# A Tryptophan Ledge on an Acidic Helix: A Nanobody Case Study

A single tryptophan stands out on this site, a broad aromatic surface set among aspartates and glutamates. It belongs to a bacterial AbrB/MazE/SpoVT family DNA-binding domain-containing protein, and the binder facing it is a nanobody. Every structure and outcome here is computed by a prediction model; nothing was measured in a binding experiment.

Target sequence: MKIKRTSMLSGKERTMDLPVTDEQFAKFEAGALIQDAFPNLTDSQREFILTGSTDDEWDEAFGDEDEDDFEPIDGDIPAF

Starting nanobody sequence: EVQLVESGGGLVQAGGSLRLSCVASGINVELAIAAWYRQPPGNERDWVATIGFFIEKDADSVKGRFTVSRDNAKNTLYLQMNSLEPEDTATYYCWDELAKIWGQGTLVTVSS

Predicted starting complex, target first:
Amino acid sequence: MKIKRTSMLSGKERTMDLPVTDEQFAKFEAGALIQDAFPNLTDSQREFILTGSTDDEWDEAFGDEDEDDFEPIDGDIPAF
Amino acid sequence: EVQLVESGGGLVQAGGSLRLSCVASGINVELAIAAWYRQPPGNERDWVATIGFFIEKDADSVKGRFTVSRDNAKNTLYLQMNSLEPEDTATYYCWDELAKIWGQGTLVTVSS
């Protein structure tokens, strides 16, 4: 099933093909905990349902990606 | 508005443990994607760890030693630091990805 979300990390619309059913979504929307509604999903897939963020976006925003073209502009990093 | 206040830093011996706190106001940590960074003396600010709703990522240098958590009732983020090494000496900062806000930092000194 294709799930479309707006990513909280990038603000971009993302679509993932997740192994979920309309019945699982009905349980989730009825108030079931996400891990109870979607016991077959990984933590990354559950994260996508809630935040719209993908593993690639997490790697880009945090972690081991090189900064050769990245310059954070959010203040606090002294420009000197 | 939005503020993050770190605490819990101090002097600790190598092999020791320390828990840092980041108290948030103006945001709800339950709905946050939050990170810890550190700035060693004379160096740039480095990413340490990030926590989302179900996943977390850690820098390789702290993997298996540091754990990020949150207490929604206290609106607080934690960084549990175990097996500390002198190389972990730095000012530690809390970061909220959605609000793009830094805390003021808390100094951790690890002595041999």

Residues are numbered sequentially along each chain, not by an antibody scheme.

The tryptophan is the target's Trp58. Around it lie the apolar residues Leu9, Leu50 and Phe62, and the acidic Asp43, Glu47 and Asp59. In the starting model, the nanobody's CDR2 covers most of this surface. Its Thr50 and Ile55 lie against Trp58, Lys57 forms a salt bridge with Asp59, and the backbones of residues 53, 54 and 55 each hydrogen-bond to Glu47. Ile33 in CDR1 adds apolar contact with Trp58 and its neighbors, while CDR3 reaches toward Met8 and Leu9.

## Phenylalanine 54 to valine, glutamate 56 to serine

This variant pairs phenylalanine 54 to valine with glutamate 56 to serine, both in CDR2, and it ranks higher than the starting design. Phe54 lies against the target's Ile34, Asp43, Arg46 and Leu50. Val54 touches Asp43, Arg46 and Glu47 instead, and its backbone keeps the hydrogen bond to Glu47. Glu56 has no lasting contact, whereas Ser56 just grazes Trp58. The whole pose moves, and Ile33 loses Trp58. One plausible reason for the gain is that a negative charge has left the neighborhood of an acidic surface, but the pair does not show which swap matters. Both are carried forward.

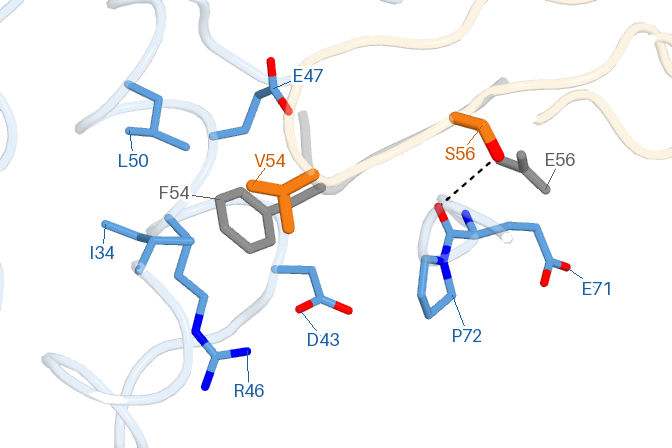
Phenylalanine 54 to valine and glutamate 56 to serine, with the old side chains in gray, the new ones in orange and target residues including Asp43, Arg46, Glu47 and Leu50 in blue. Each close-up shows one of several predicted models, with close polar atoms joined by dashes; some don't hold up in repeat predictions, and the text doesn't count them.

## Glutamate 97 to lysine

Glutamate 97 to lysine, in CDR3, is predicted to diminish binding greatly, so the best design so far keeps its glutamate. Glu97 rests against the target's Leu9 and Phe62. With lysine, the model no longer places the complex reliably, so there are no new contacts to interpret. An acidic target might seem to invite a positive charge, yet that general attraction evidently does not rescue this position in the model.

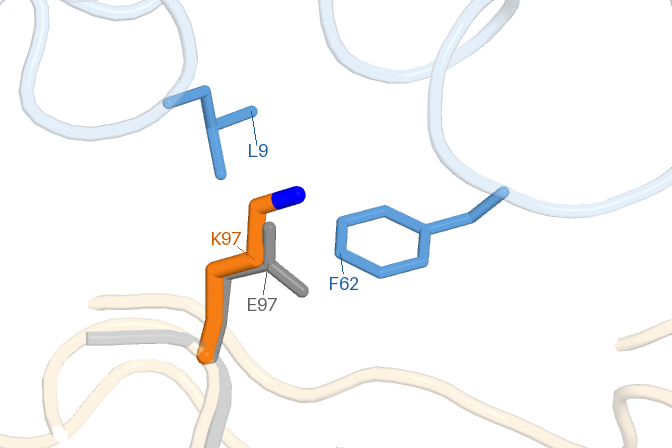
Glutamate 97 to lysine, laid onto the earlier design's pose, near the target's Leu9 and Phe62.

## Glutamate 97 to asparagine

At the same position, glutamate 97 to asparagine improves predicted binding. The asparagine side chain hydrogen-bonds to the backbone of the target's Met8 and Leu9 and still rests against Leu9, though the contact with Phe62 is gone. Ile33 regains Trp58, while Phe53 and Leu98 both let go of Met8. The likely benefit is a short, uncharged polar group that can pair with exposed backbone. Asn97 joins the best design so far.

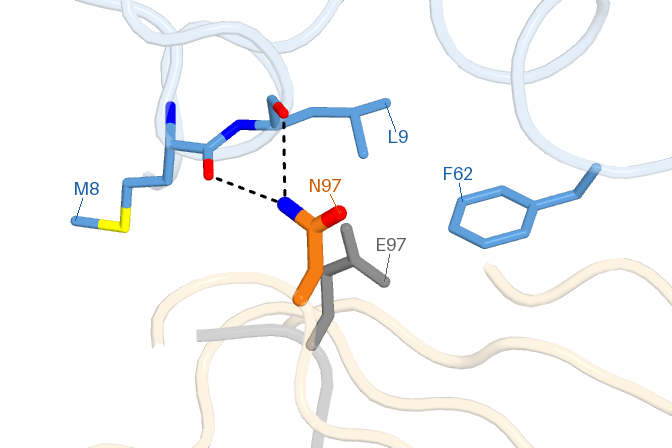
Glutamate 97 to asparagine, beside the target's Met8, Leu9 and Phe62.

## Isoleucine 55 to leucine

Isoleucine 55 to leucine, in the middle of CDR2, lowers predicted affinity, and isoleucine stays. The local contacts look no poorer: Leu55 touches Asp43, Glu47 and Trp58 as Ile55 does, adds Ser44, and keeps the backbone hydrogen bond to Glu47. The losses lie elsewhere, where Ile33 leaves Trp58 and Asn97 gives up its hydrogen bond to the backbone of Leu9. Leucine is the same size but branches differently, so a slight misfit felt across the interface is a reasonable inference.

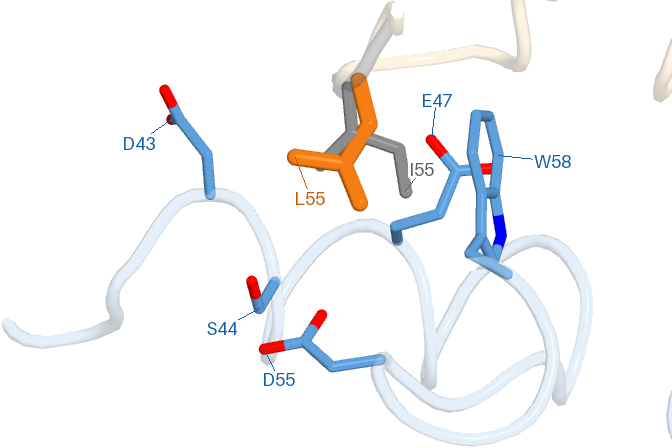
Isoleucine 55 to leucine, among the target's Asp43, Ser44, Glu47, Asp55 and Trp58.

## Asparagine 28 to threonine, phenylalanine 53 to leucine

Asparagine 28 to threonine, in CDR1, together with phenylalanine 53 to leucine, in CDR2, leaves predicted binding essentially unchanged, and neither swap is kept. Residue 28 has no lasting target contact in either form. Leu53 reproduces what Phe53 does, lying against Leu50 and Thr51 while its backbone hydrogen-bonds to Glu47. Ile33 does lose Trp58. The matching contacts at position 53 suggest that this spot needs an apolar side chain more than an aromatic one.

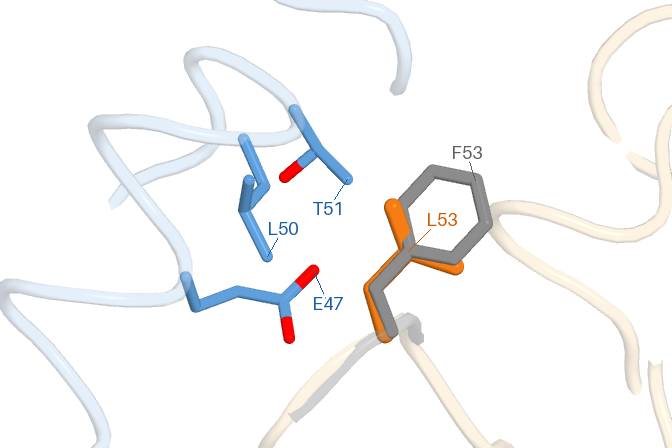
Phenylalanine 53 to leucine, beside the target's Glu47, Leu50 and Thr51.

## Glycine 52 to histidine, isoleucine 55 to valine

Glycine 52 to histidine and isoleucine 55 to valine, both in CDR2, are together expected to hurt binding badly, and the best design so far stands. Gly52 sits close to the target's Glu47 and Trp58 with only slight contact, while Ile55 is well buried against Asp43, Glu47 and Trp58. The model finds no dependable placement for the variant. Histidine's bulk where glycine has no side chain is the likelier suspect, since valine is only a little smaller than isoleucine, but the pair does not separate them.

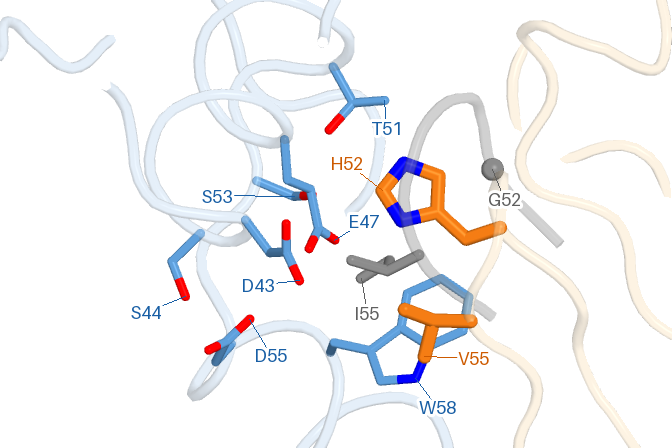
Glycine 52 to histidine and isoleucine 55 to valine, near the target's Glu47, Asp55 and Trp58.

## Glycine 52 to arginine, lysine 57 to phenylalanine

Glycine 52 to arginine and lysine 57 to phenylalanine, again both in CDR2, rank this variant far lower, and both are dropped. Lys57 does several jobs at once: it lies along Trp58, forms a salt bridge with Asp59, and hydrogen-bonds through its side chain to the backbone of Phe62. Phenylalanine could offer aromatic contact but neither the charge nor the hydrogen bond. Arginine also puts a large side chain at the tight Gly52 position. Either could be to blame, and the variant's uncertain pose cannot settle it.

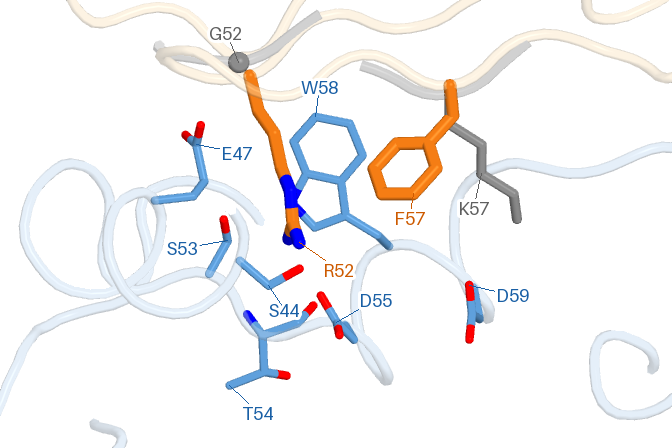
Glycine 52 to arginine and lysine 57 to phenylalanine, laid onto the earlier design's pose, near the target's Glu47, Trp58 and Asp59.

## Isoleucine 51 to valine, alanine 59 to tyrosine

Isoleucine 51 to valine and alanine 59 to tyrosine, at the two ends of this stretch of CDR2, sharply reduce predicted binding; neither is adopted. Both positions are marginal to begin with, Ile51 skimming Trp58 and Ala59 skimming Asp64. Val51 still reaches Trp58 lightly, with a slight touch on Ile73, but Tyr59 finds no lasting contact. The pose shifts, and Ile33 loses Phe62. Tyrosine's much larger size may force that shift, though the two swaps were not tried apart.

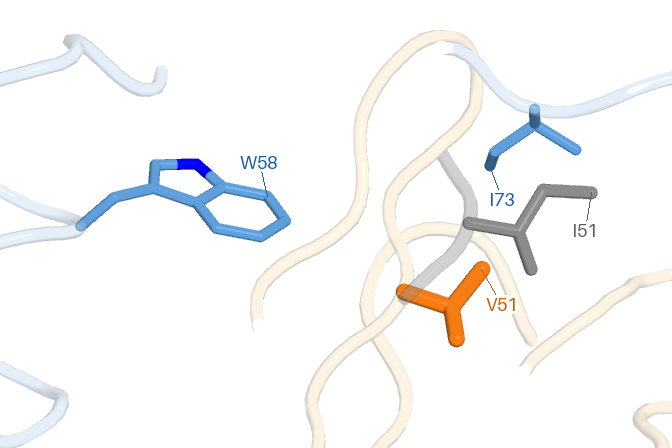
Isoleucine 51 to valine, near the target's Trp58 and Ile73.

## Asparagine 97 to leucine

Asparagine 97 to leucine, a lone swap in CDR3, makes predicted affinity fall steeply, so asparagine remains. Leu97 only skims Met8 and Leu9, and the side-chain hydrogen bonds to their backbones vanish. The pose moves as well: Leu98 picks up Met8, but Ile33 loses both Trp58 and Phe62. Leucine cannot hydrogen-bond through its side chain, which probably explains much of the drop.

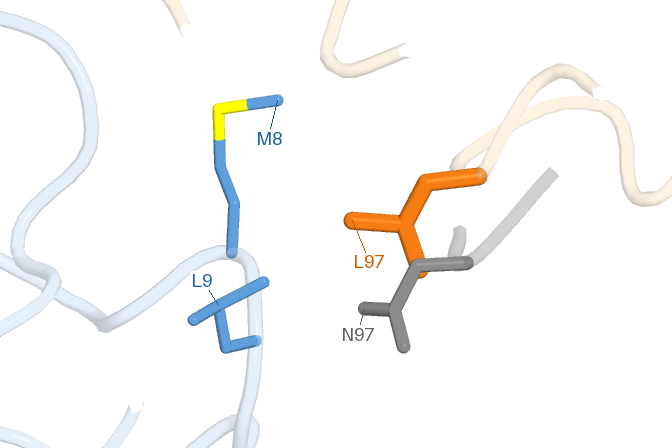
Asparagine 97 to leucine, beside the target's Met8 and Leu9.

## Serine 56 to glutamate

Serine 56 to glutamate restores the starting residue in CDR2 within the best design so far, and it is predicted to diminish binding severely. Serine stays. Its own contact, a light touch on Trp58, is small, and glutamate has none that lasts. The pose also shifts, and Asn97 loses its hydrogen bond to the backbone of Leu9. Repulsion between the added negative charge and this acidic target is the natural inference. Tested alone, the swap supports serine as a useful part of the earlier pair, without measuring valine 54's share.

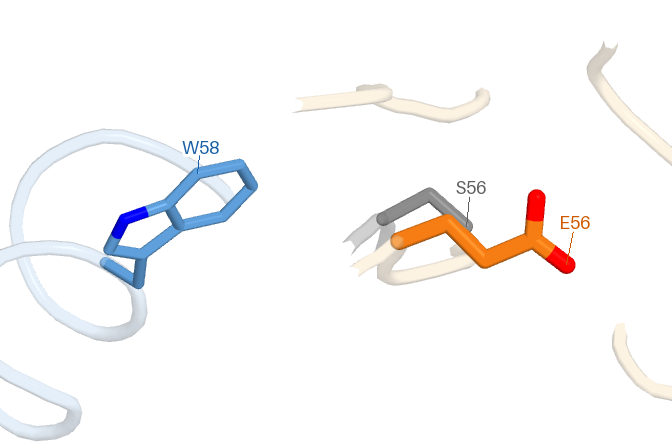
Serine 56 to glutamate, near the target's Trp58.

## Isoleucine 33 to proline, valine 54 to proline

Isoleucine 33 to proline, in CDR1, and valine 54 to proline, in CDR2, leave this variant ranked far lower, and both are rejected. Ile33 is a central apolar contact, touching Met8, Leu9, Thr51, Trp58 and Phe62. Val54 meets Asp43, Arg46 and Glu47, with a backbone hydrogen bond to Glu47. The model cannot settle on a pose with the two prolines. Proline's rigid ring restricts the backbone, a probable problem in loops that must hold a particular shape, but the pair leaves open which position suffers more.

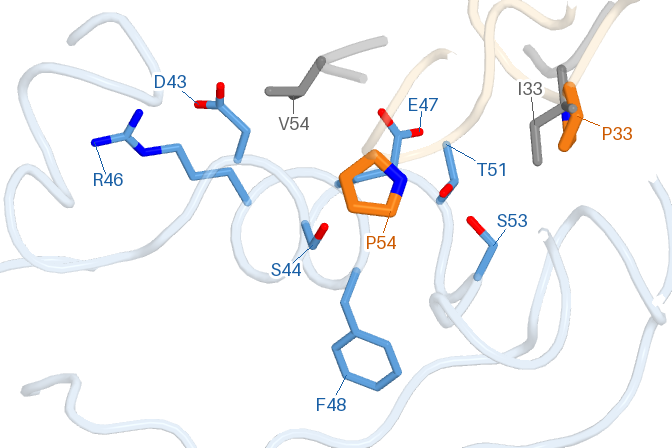
Isoleucine 33 to proline and valine 54 to proline, laid onto the earlier design's pose, near target residues including Asp43, Arg46, Glu47 and Thr51.

## Isoleucine 55 to histidine

Isoleucine 55 to histidine, tried alone in CDR2, ranks lower than the best design so far and is not kept. His55 holds the backbone hydrogen bond to Glu47 and the contacts with Glu47 and Trp58, but loses Asp43. As the pose shifts, Val54 gains Leu50, Ile33 loses Trp58, and Asn97 loses its hydrogen bond to the backbone of Leu9. A polar ring is probably a poorer filler than isoleucine's compact apolar side chain.

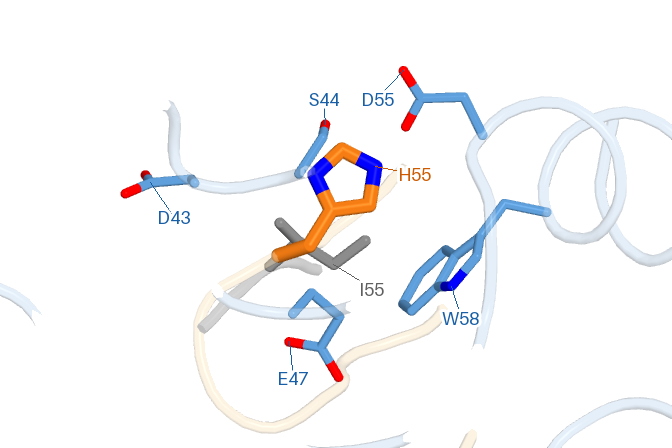
Isoleucine 55 to histidine, among the target's Asp43, Ser44, Glu47, Asp55 and Trp58.

## Phenylalanine 53 to leucine, alanine 99 to serine

Phenylalanine 53 to leucine, in CDR2, returns with a new partner, alanine 99 to serine, in CDR3, and this combination is predicted to boost binding. Leu53 again keeps Leu50, Thr51 and the backbone hydrogen bond to Glu47. Residue 99 has no lasting target contact before or after. Asn97 even loses Leu9 altogether, keeping its hydrogen bond to the backbone of Met8. The contacts therefore do not explain the gain, and credit cannot be divided between the swaps. Both are carried forward.

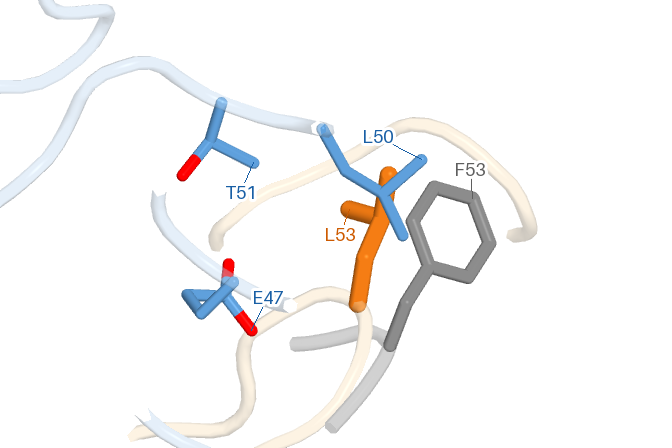
Phenylalanine 53 to leucine, beside the target's Glu47, Leu50 and Thr51.

## Asparagine 28 to threonine, alanine 32 to serine

Asparagine 28 to threonine and alanine 32 to serine, both in CDR1, reduce predicted binding, and the original residues stay. Neither position has a lasting target contact in either form. The pose shifts, and neighboring Ile33 loses Met8. That single loss is a thin explanation, so the cause remains open.

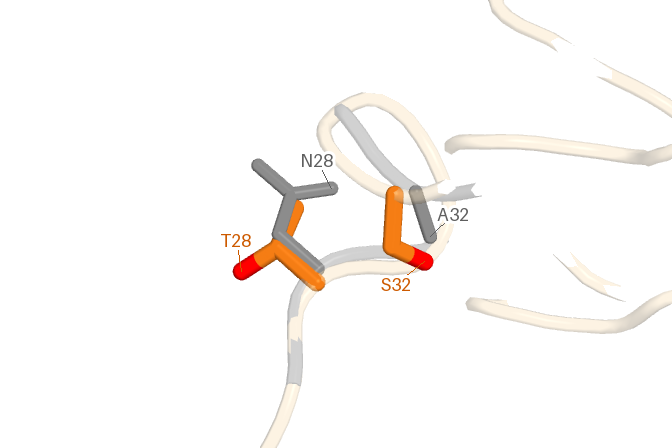
Asparagine 28 to threonine and alanine 32 to serine, with no target residue close enough to be drawn.

## Glutamate 30 to glutamine, leucine 98 to lysine

Glutamate 30 to glutamine, in CDR1, and leucine 98 to lysine, in CDR3, leave the ranking about where it was, and neither is adopted. Gln30 brushes Pro78, a contact Glu30 lacks, while residue 98 has no lasting contact as leucine or as lysine. With so little interface involved, a near-neutral result is unsurprising, although opposing small effects could also cancel.

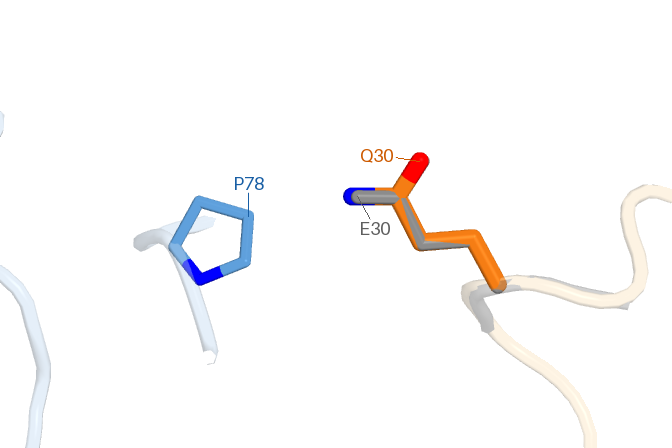
Glutamate 30 to glutamine, near the target's Pro78.

## Leucine 53 to valine, tryptophan 95 to isoleucine

Leucine 53 to valine, in CDR2, and tryptophan 95 to isoleucine, at the start of CDR3, are expected to hurt binding badly, and both are set aside. Val53 keeps Leu50, Thr51 and the backbone hydrogen bond to Glu47, and adds Pro78. Trp95 lies against Phe62, but Ile95 has no lasting contact. The pose moves: Leu31 gains Phe80, Ile51 gains Ile73, and the backbones of Val54 and Ile73 hydrogen-bond, yet Asn97 loses its bond to the backbone of Met8. Losing a large aromatic side chain opposite Phe62 is the likelier reason, though not an isolated one.

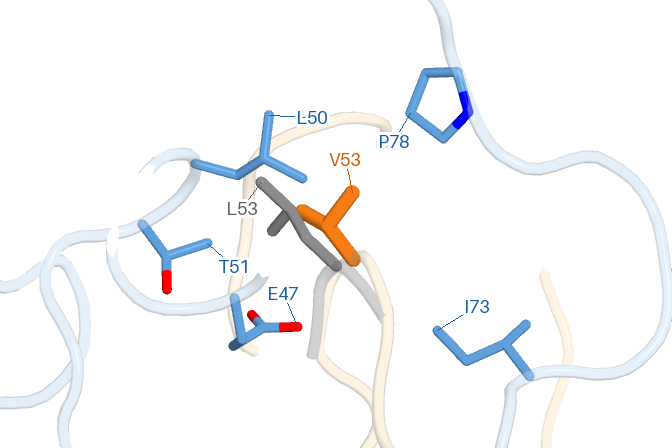
Leucine 53 to valine, near the target's Glu47, Leu50, Thr51, Ile73 and Pro78.

## Valine 54 to proline, asparagine 97 to glutamate

Valine 54 to proline, in CDR2, and asparagine 97 to glutamate, in CDR3, send predicted affinity down sharply, and neither is kept. Val54 contributes Asp43, Arg46 and Glu47, and Asn97 a side-chain hydrogen bond to the backbone of Met8. The variant has no reliable pose to compare. Proline's rigidity and glutamate's negative charge are both plausible liabilities here, and the pair cannot rank them.

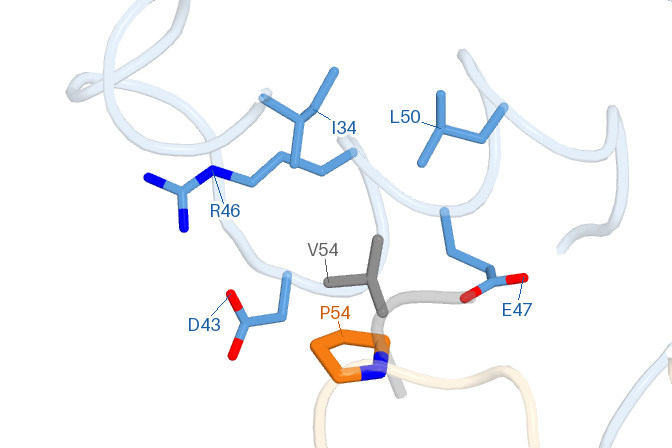
Valine 54 to proline, laid onto the earlier design's pose, near the target's Ile34, Asp43, Arg46, Glu47 and Leu50.

## Leucine 53 to isoleucine, tryptophan 95 to phenylalanine

Leucine 53 to isoleucine, in CDR2, and tryptophan 95 to phenylalanine, in CDR3, give a variant that ranks lower, so leucine and tryptophan remain. Ile53 preserves every contact of Leu53. Phe95, although aromatic, does not maintain Trp95's contact with Phe62. Asn97 regains Leu9 and Leu98 regains Met8, but the hydrogen bond to the backbone of Met8 is lost. Phenylalanine's smaller size may leave it short of Phe62, with the usual caution that two swaps came together.

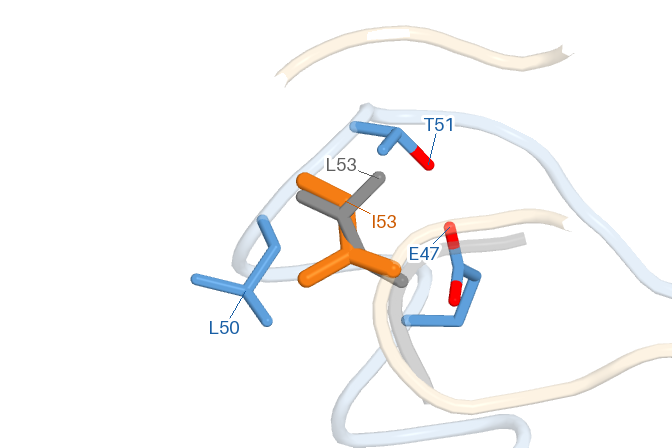
Leucine 53 to isoleucine, beside the target's Glu47, Leu50 and Thr51.

## Threonine 50 to isoleucine, lysine 57 to histidine

Threonine 50 to isoleucine and lysine 57 to histidine, both in CDR2, greatly reduce predicted binding, and the best design so far is unchanged. Thr50 lies against Trp58 and Phe62. Lys57 touches the same two residues, forms the salt bridge with Asp59, and hydrogen-bonds to the backbone of Phe62. The variant has no trustworthy pose. Histidine is shorter than lysine and often uncharged, so a weakened link to Asp59 is a fair inference, but isoleucine's part is unknown.

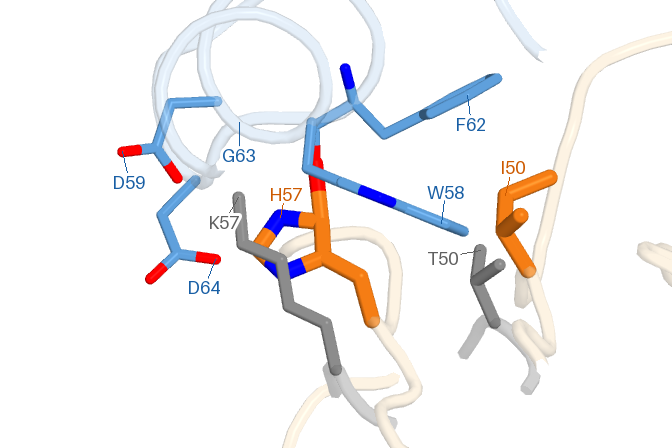
Threonine 50 to isoleucine and lysine 57 to histidine, near the target's Trp58, Asp59, Phe62, Gly63 and Asp64.

## The final design

The overall best design carries valine 54, serine 56, asparagine 97, leucine 53 and serine 99, and it ranks far above the starting nanobody. The model is confident of its interface, though whether it binds in reality is unknown.

Final nanobody sequence: EVQLVESGGGLVQAGGSLRLSCVASGINVELAIAAWYRQPPGNERDWVATIGLVISKDADSVKGRFTVSRDNAKNTLYLQMNSLEPEDTATYYCWDNLSKIWGQGTLVTVSS

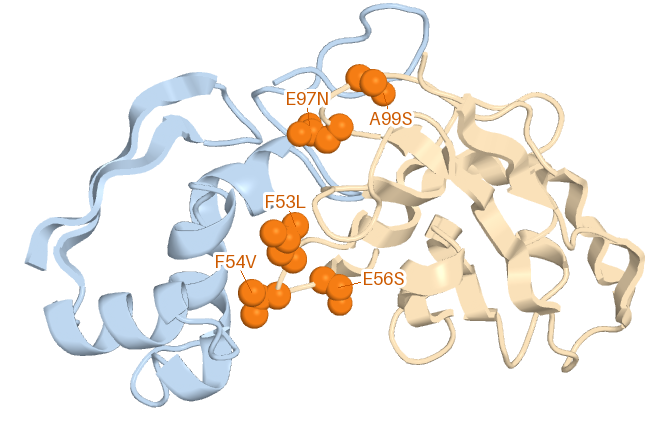
The whole final complex, with the target in pale blue, the nanobody in pale orange and the side chains that differ from the start as orange spheres.

## What this target wants from a binder

The predictions favor a compact, mostly apolar CDR2 laid over Trp58 and the helix carrying Glu47. Position 55 is the clearest case: isoleucine outranks leucine and histidine in single swaps, and valine fares badly in a pair. Position 53 is more tolerant, since phenylalanine, leucine, isoleucine and valine all keep the same core contacts; leucine is in the final design, but its separate benefit is unproven. Valine serves at 54, where proline appears only in pairs that fail.

Charge needs careful placement. Lysine 57 suits Asp59, and both variants lacking it fall far, each with a second swap. At 56, small, neutral serine is clearly favored over glutamate. At 97, asparagine is favored over glutamate and leucine, and lysine ranks far below glutamate, so a short polar side chain able to reach the backbone of Met8 is the best choice seen.

Ile33 and Trp95 supply apolar and aromatic contact with Trp58 and Phe62 respectively, and their replacements rank lower, always in company. Glycine 52 probably needs to stay small, since histidine and arginine both accompany large losses. The predictions thus advise against bulk at 52, proline in the contacting loops, and new negative charge facing this acidic surface. One feature remains untested: the binder's Asp60 hydrogen-bonds through its backbone to the target's Asp64, yet places a like charge beside it.